Our starting design is a nanobody that rests all three of its CDR loops against a largely helical face of the target, an AbiEii/AbiGii toxin family nucleotidyl transferase from Schleiferilactobacillus harbinensis. Every structure and binding outcome here comes from a computer prediction, and none has been measured.

The target sequence is MQFRTFPQEQIIADKAVTLLQREEANTRAKDSYDLYALTTMEQKDWDWPSLRTAFAKTARKKGLPLPTLTELSDVLVRLKNSNALQSNWVRYQKEHEFARGIDYETVMGTIGDLLQRLINIGN

The starting nanobody is QVQLVESGGGLVQPGRSLRLSCAASGYISRISIMAWYRQAPGKQRELVASITSDGETIYADSVKGRFTISRDNGKNTVYLQMNSLKPEDTAVYYCNVPIWLYWGQGTQVTVSS

The two are predicted to dock like this:
Amino acid sequence: MQFRTFPQEQIIADKAVTLLQREEANTRAKDSYDLYALTTMEQKDWDWPSLRTAFAKTARKKGLPLPTLTELSDVLVRLKNSNALQSNWVRYQKEHEFARGIDYETVMGTIGDLLQRLINIGN
Amino acid sequence: QVQLVESGGGLVQPGRSLRLSCAASGYISRISIMAWYRQAPGKQRELVASITSDGETIYADSVKGRFTISRDNGKNTVYLQMNSLKPEDTAVYYCNVPIWLYWGQGTQVTVSS
Repeated sequence: MQFRTFPQEQIIADKAVTLLQREEANTRAKDSYDLYALTTMEQKDWDWPSLRTAFAKTARKKGLPLPTLTELSDVLVRLKNSNALQSNWVRYQKEHEFARGIDYETVMGTIGDLLQRLINIGN
Repeated sequence: QVQLVESGGGLVQPGRSLRLSCAASGYISRISIMAWYRQAPGKQRELVASITSDGETIYADSVKGRFTISRDNGKNTVYLQMNSLKPEDTAVYYCNVPIWLYWGQGTQVTVSS
């Protein structure tokens, strides 16, 4: 088949780049849920080299410089401490039963693990 | 909230071995990275080794071939097997998950005659 559906790796890459570009200013709770769900609820062995490639290409296309680990850590601390993002998540949970058992720290911790693996854990 | 408890440090002679353990409690994602860092007096904390939930590893050049990181996902525990220990390995060793937030209290490793 010559055509393909938009692969889940590209969905992860798009949402991860968007999250890093917007930071605490406007991270949509659905995007955070999607990243959490795709990486934790799927029984799938991800091809991390392909994910890193898709992430790097998407970041380059959208003009986002890849952060260092120190820069990533700083962003994640700001996201964790954002009252606006925490309130958005609580509202999302009230509106969506599937999210009610997943607290903000769990979602952000998972996103932190994801982002660290996408920017390369030893470089 | 994640809590990390290191164990297995001690005083050993050069050339001997130690095995460090770190047990994590709380939520650990299925894509997590667990790591060992060390800090000698007067020096910056440095990465020793890291391991992903699916077994991908990275080692500092100074420990390659001597140290082995491993993890037991069922117990949320990461291990560091340290062979052929040298005096320059003397440091407090810290467990870390994820890189931006959770650190253990550290366990002292002293390698000396």

We number sequentially along each chain, without an antibody scheme. In CDR1, the binder's Ile31 sits among the target's Thr39, Trp48, Thr110, Asp113 and Leu114. In CDR2, Thr52, Asp54 and Glu56 gather around the target's Arg117. In CDR3, Ile99 and Trp100 lie against a stretch running from the target's Leu69 to Lys80. Each variant is compared with the best design so far, which we call the parent sequence.

We begin with T52W, where the binder's threonine packs against the target's Arg117. As long as T52W is included, the binder is predicted to fall far short of the parent sequence. No reliable pose emerges, perhaps because the large indole crowds the arginine.

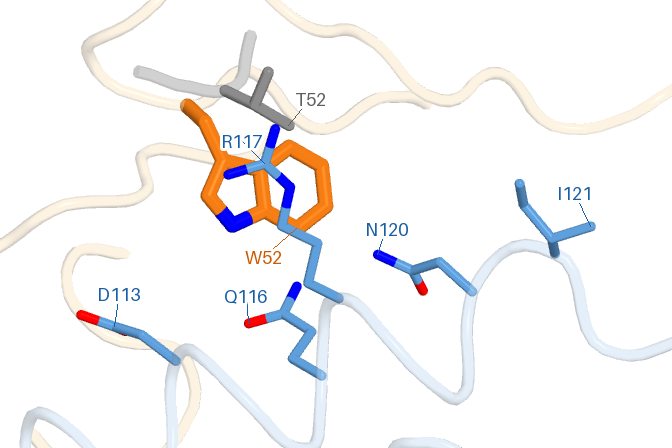
T52W near the target's Arg117 and Asn120, with the old side chain gray, the new one orange and target residues blue. Dashes in these pictures mark polar contacts in a single prediction; the text counts only contacts that most of the models share.

I31K replaces the isoleucine nestled against the target's Trp48 and Leu114. Its predicted effect on binding is severely detrimental, and the complex cannot be modelled with confidence. Burying a charge in this largely nonpolar pocket is probably costly.

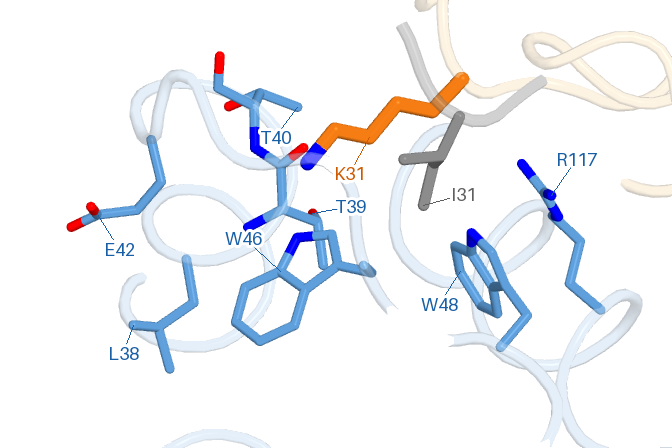
I31K laid onto the earlier pose, near the target's Thr39, Trp48 and Arg117.

In R30T+W100E, the binder's Arg30 starts out hydrogen bonded to the target backbone at Thr39, Glu42 and Lys44, and Trp100 lies on Leu76, Val77 and Lys80. Taken together, the replacements appear to strongly disfavor predicted binding. Without a trustworthy pose, we cannot separate the lost positive charge from the new acid near a nonpolar patch.

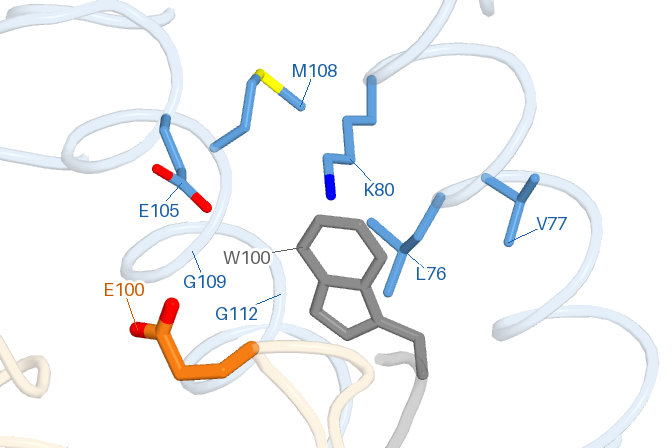
W100E laid onto the earlier pose, near the target's Leu76, Val77 and Lys80.

I99V trims a side chain touching the target's Leu69 and Gln116. With I99V in place, the binder appears in the model to match the parent sequence, which we keep. Valine holds Gln116 but leaves Leu69, suggesting that contact contributes little.

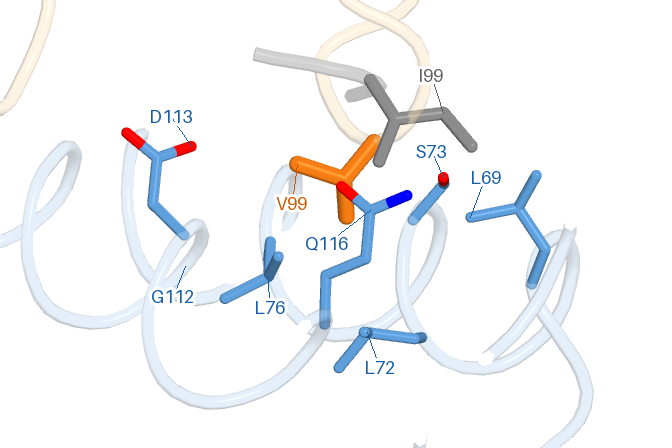
I99V near the target's Leu69 and Gln116.

D54N alters an aspartate that forms a salt bridge with the target's Arg117. This variant's affinity is estimated to be far lower than the parent's, and its placement is uncertain. Asparagine is nearly the same shape, so the charge seems to be what matters.

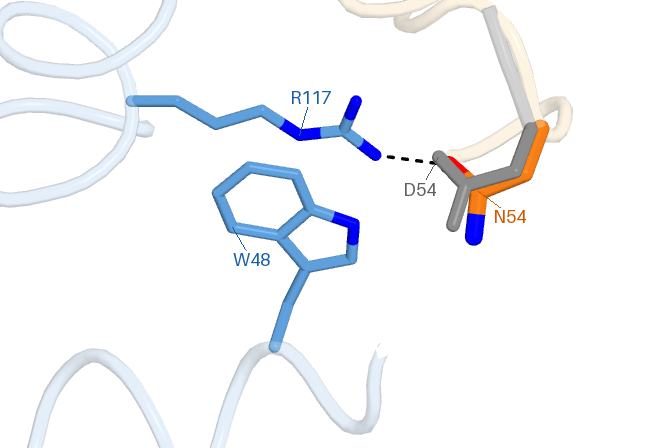
D54N beside the target's Trp48 and Arg117.

D54I+I58N changes that aspartate again, along with an isoleucine that only grazes the target's Asn120. Here predicted binding deteriorates sharply, with no dependable pose. Losing the charge could be enough to explain it, so we learn little about position 58.

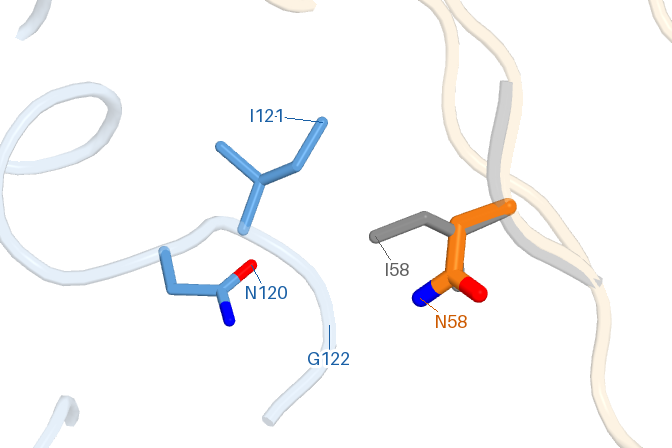
I58N laid onto the earlier pose, near the target's Asn120, Ile121 and Gly122.

P98T replaces a CDR3 proline that just brushes the target's Asp113. As long as P98T is included, the binder is expected to outbind the parent sequence. Threonine packs on Gly109 and Asp113 and hydrogen bonds to the latter, a closer fit that plausibly outweighs Ile31 slipping off the target's Thr39. We carry P98T forward.

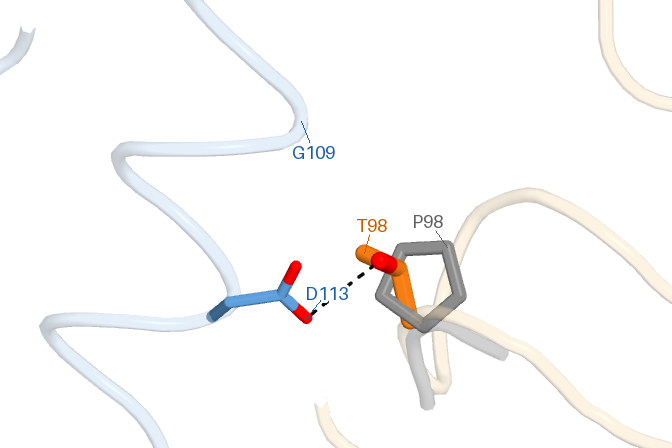
P98T beside the target's Gly109 and Asp113.

T52I returns to the threonine resting on the target's Arg117. The computed effect on binding is strongly detrimental. Isoleucine still packs there, but the binder's Asp54 and Glu56 both lose their salt bridges to that arginine. As with tryptophan, a larger, less polar residue seems to disturb this charged cluster.

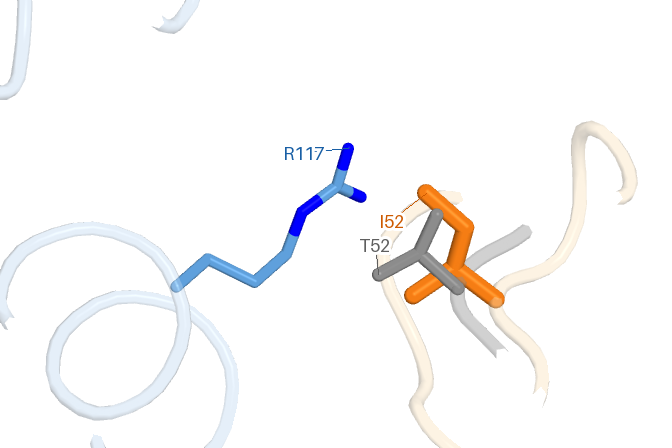
T52I against the target's Arg117.

Y27R exchanges a tyrosine lying on the target's Thr106. Taken on its own, Y27R appears binding-neutral in the prediction, and the parent stays. Arginine finds no lasting partner and the binder's Trp100 leaves the target's Val77, so neither that contact nor the tyrosine ring seems essential.

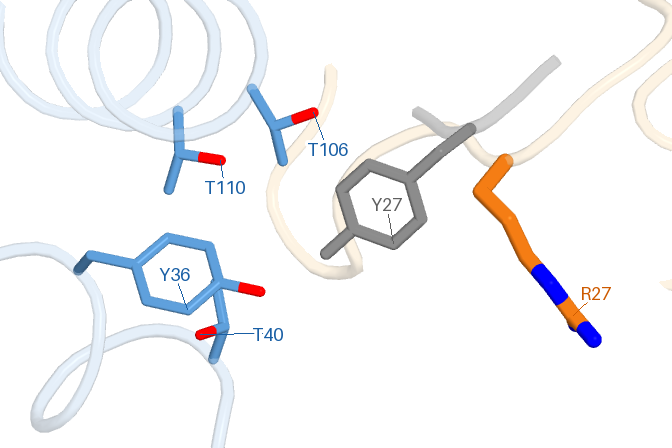
Y27R near the target's Thr40, Thr106 and Thr110.

Y27G+I33V removes the same ring and shortens Ile33, which packs on the target's Gln116 and Arg117. With both in place, the binder is predicted to badly underperform the parent sequence, and no clear pose forms. Glycine may loosen CDR1, or valine may leave a gap; we cannot tell which.

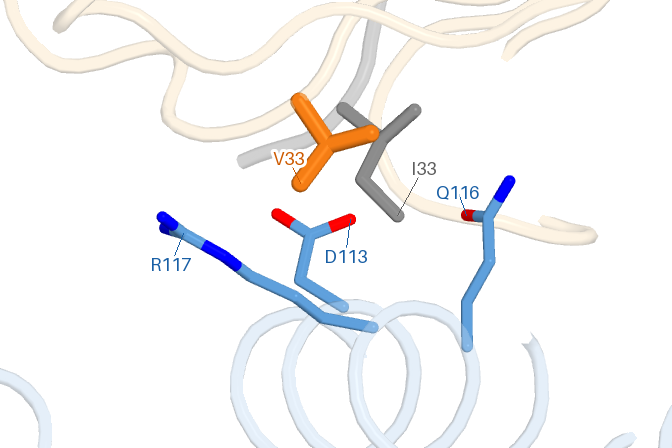
I33V near the target's Asp113, Gln116 and Arg117.

T98F+Y102R replaces residues that hydrogen bond to the target's Asp113 and Glu105, respectively. This variant's affinity is estimated to be lower than the parent's. Phenylalanine keeps the packing on Gly109 and Asp113 but cannot make the hydrogen bond, arginine makes no stable contact, and the binder's Trp100 comes off the target's Val77. Either replacement could be responsible.

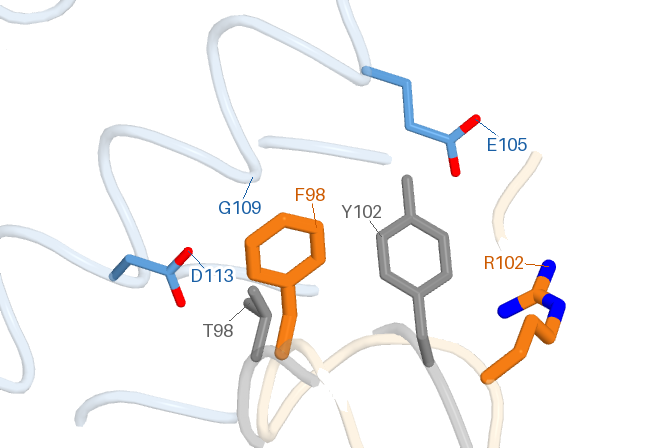
T98F+Y102R near the target's Glu105, Gly109 and Asp113.

In E56W+T98G, the glutamate starts out paired with the target's Arg52 and Arg117, and the threonine with Asp113. Modelled binding deteriorates steeply, leaving no credible pose. Removing an acid from between arginines and stripping position 98 of its side chain are both plausible causes.

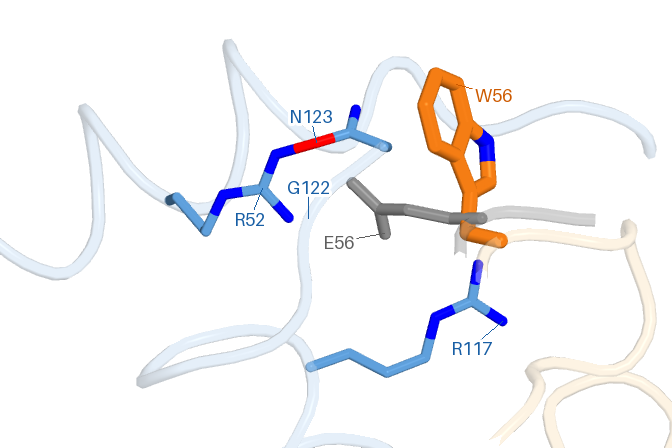
E56W near the target's Arg52, Arg117 and Asn123.

S32G changes a serine in only glancing contact with the target's Asp113. As long as S32G is included, the binder is expected to underperform the parent sequence. The local contact is unchanged, yet the binder's Trp100 shifts from the target's Leu76 and Val77 to Leu69, and Ile58 leaves Gly122. Perhaps a more flexible CDR1 lets the whole binder shift.

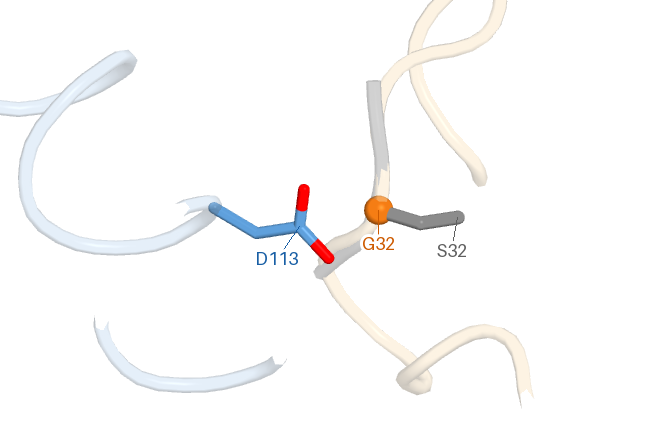
S32G beside the target's Asp113.

I31G removes the side chain packed against the target's Trp48, Thr110, Asp113 and Leu114. Its predicted effect on binding is detrimental. Glycine scarcely reaches Asp113, and the binder's Tyr27 and Arg30 lose contacts, although Ile33 and Ile99 gain some with Asp113. Together with the lysine result, this suggests the pocket needs a nonpolar occupant.

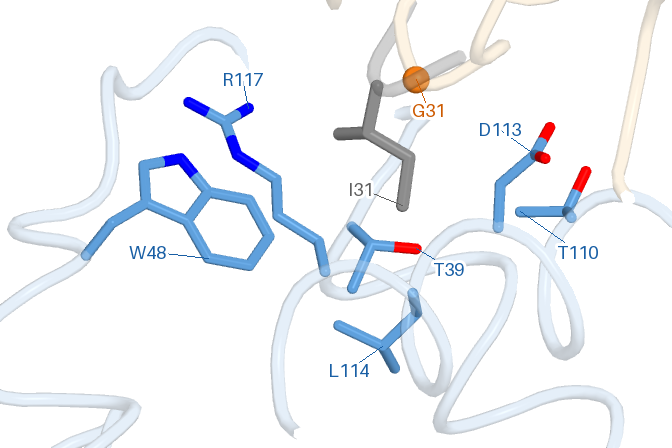
I31G among the target's Trp48, Thr110, Asp113 and Leu114.

Y27D puts an acid in place of the tyrosine on the target's Thr106. Taken on its own, Y27D appears to heavily disfavor predicted binding, and no convincing pose results. Since arginine is tolerated, repulsion from the target's nearby Asp103 is one possible reason.

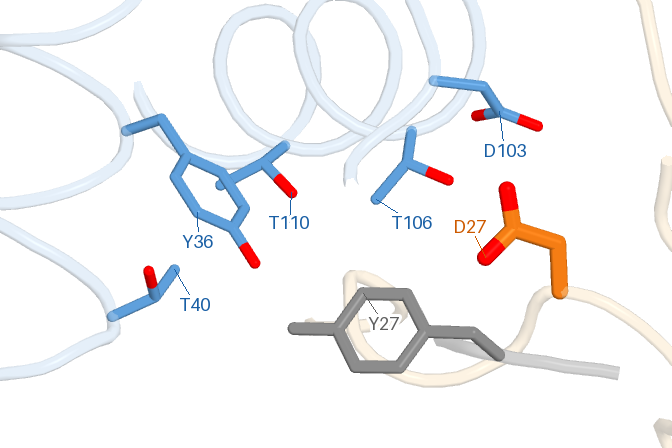
Y27D laid onto the earlier pose, near the target's Asp103 and Thr106.

I99W enlarges a residue that, in the current parent, packs only on the target's Gln116. With I99W in place, the binder appears in the model to outbind the parent sequence. The indole spreads across Leu69, Leu72, Ser73, Leu76, Gly112, Asp113 and Gln116, and hydrogen bonds to the Gly112 backbone. It seems to fill a groove between helices that isoleucine and valine leave open. The binder's Ser53 also gains a hydrogen bond to the target's Arg117, while Tyr27 and Arg30 give up some contacts. We carry I99W forward.

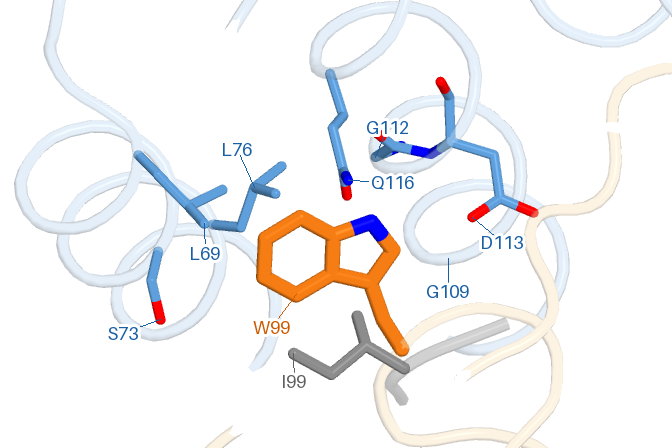
I99W near the target's Leu69, Leu76, Gly112 and Gln116, with the old binder laid onto the new pose.

For R30K+W100Q, Arg30 now forms a salt bridge with the target's Asp45, while Trp100 packs on Leu76, Lys80, Met108 and Gly109 and bonds to the Glu105 backbone. This variant's affinity is estimated to be higher than the parent's. Lysine keeps the salt bridge, and glutamine hardly touches Lys80. The binder's Trp99 trades the target's Leu69 for Val77, Tyr27 bonds to the Thr40 backbone, and Thr98 loses its hydrogen bond. A smaller neighbor may let Trp99 settle, but neither replacement is isolated. Both are carried forward.

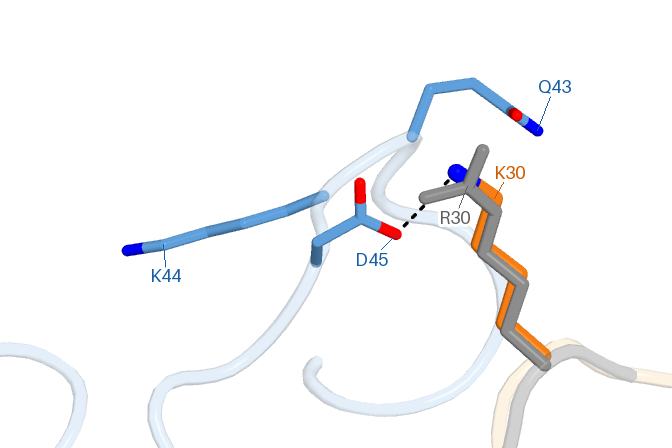
R30K near the target's Gln43, Lys44 and Asp45.

I33Q+T98H changes Ile33, which lies on the target's Asp113, Gln116 and Arg117, and Thr98, which lies on Gly109 and Asp113. Predicted binding deteriorates sharply versus the parent sequence, with no reliable pose. The new polar side chains may crowd Asp113, though we cannot apportion the loss.

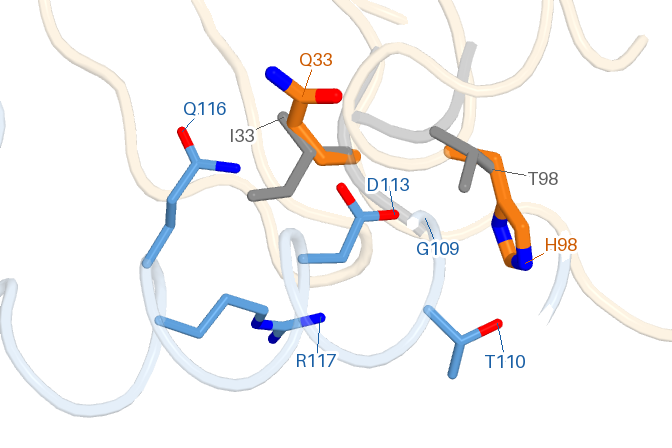
I33Q+T98H laid onto the earlier pose, near the target's Gly109, Asp113 and Arg117.

The best design overall therefore carries R30K+P98T+I99W+W100Q. It has a confidently modelled interface and is predicted to bind far better than the starting nanobody.

Its sequence is QVQLVESGGGLVQPGRSLRLSCAASGYISKISIMAWYRQAPGKQRELVASITSDGETIYADSVKGRFTISRDNGKNTVYLQMNSLKPEDTAVYYCNVTWQLYWGQGTQVTVSS

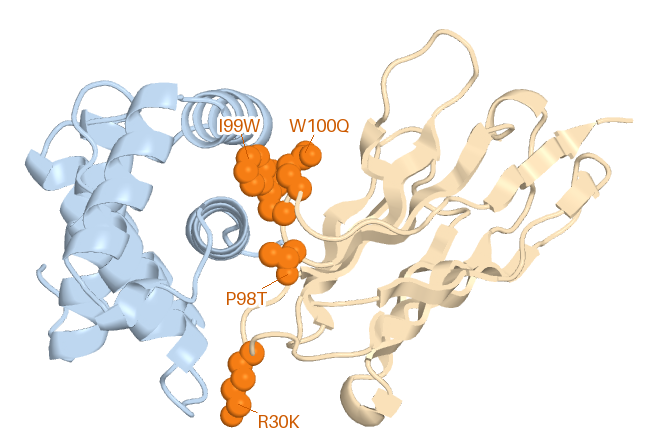
The final complex, with the target pale blue, the binder pale orange and the side chains that differ from the start as orange spheres.

So what does this target want? Around its Arg117 and Arg52, the predictions favor a small threonine at binder position 52 and an acid at 54, and probably at 56 too. They favor nonpolar isoleucine at 31 against the target's Trp48 and Leu114, threonine at 98 against Gly109 and Asp113, and tryptophan at 99 in the groove by Leu76 and Gly112. With that tryptophan present, lysine at 30 facing Asp45 and glutamine at 100 do well as a pair. Ile33 is worth keeping, though it is never changed alone. The predictions argue against bulk at 52, a neutral residue at 54, lysine at 31, glycine at 31 or 32, and aspartate at 27.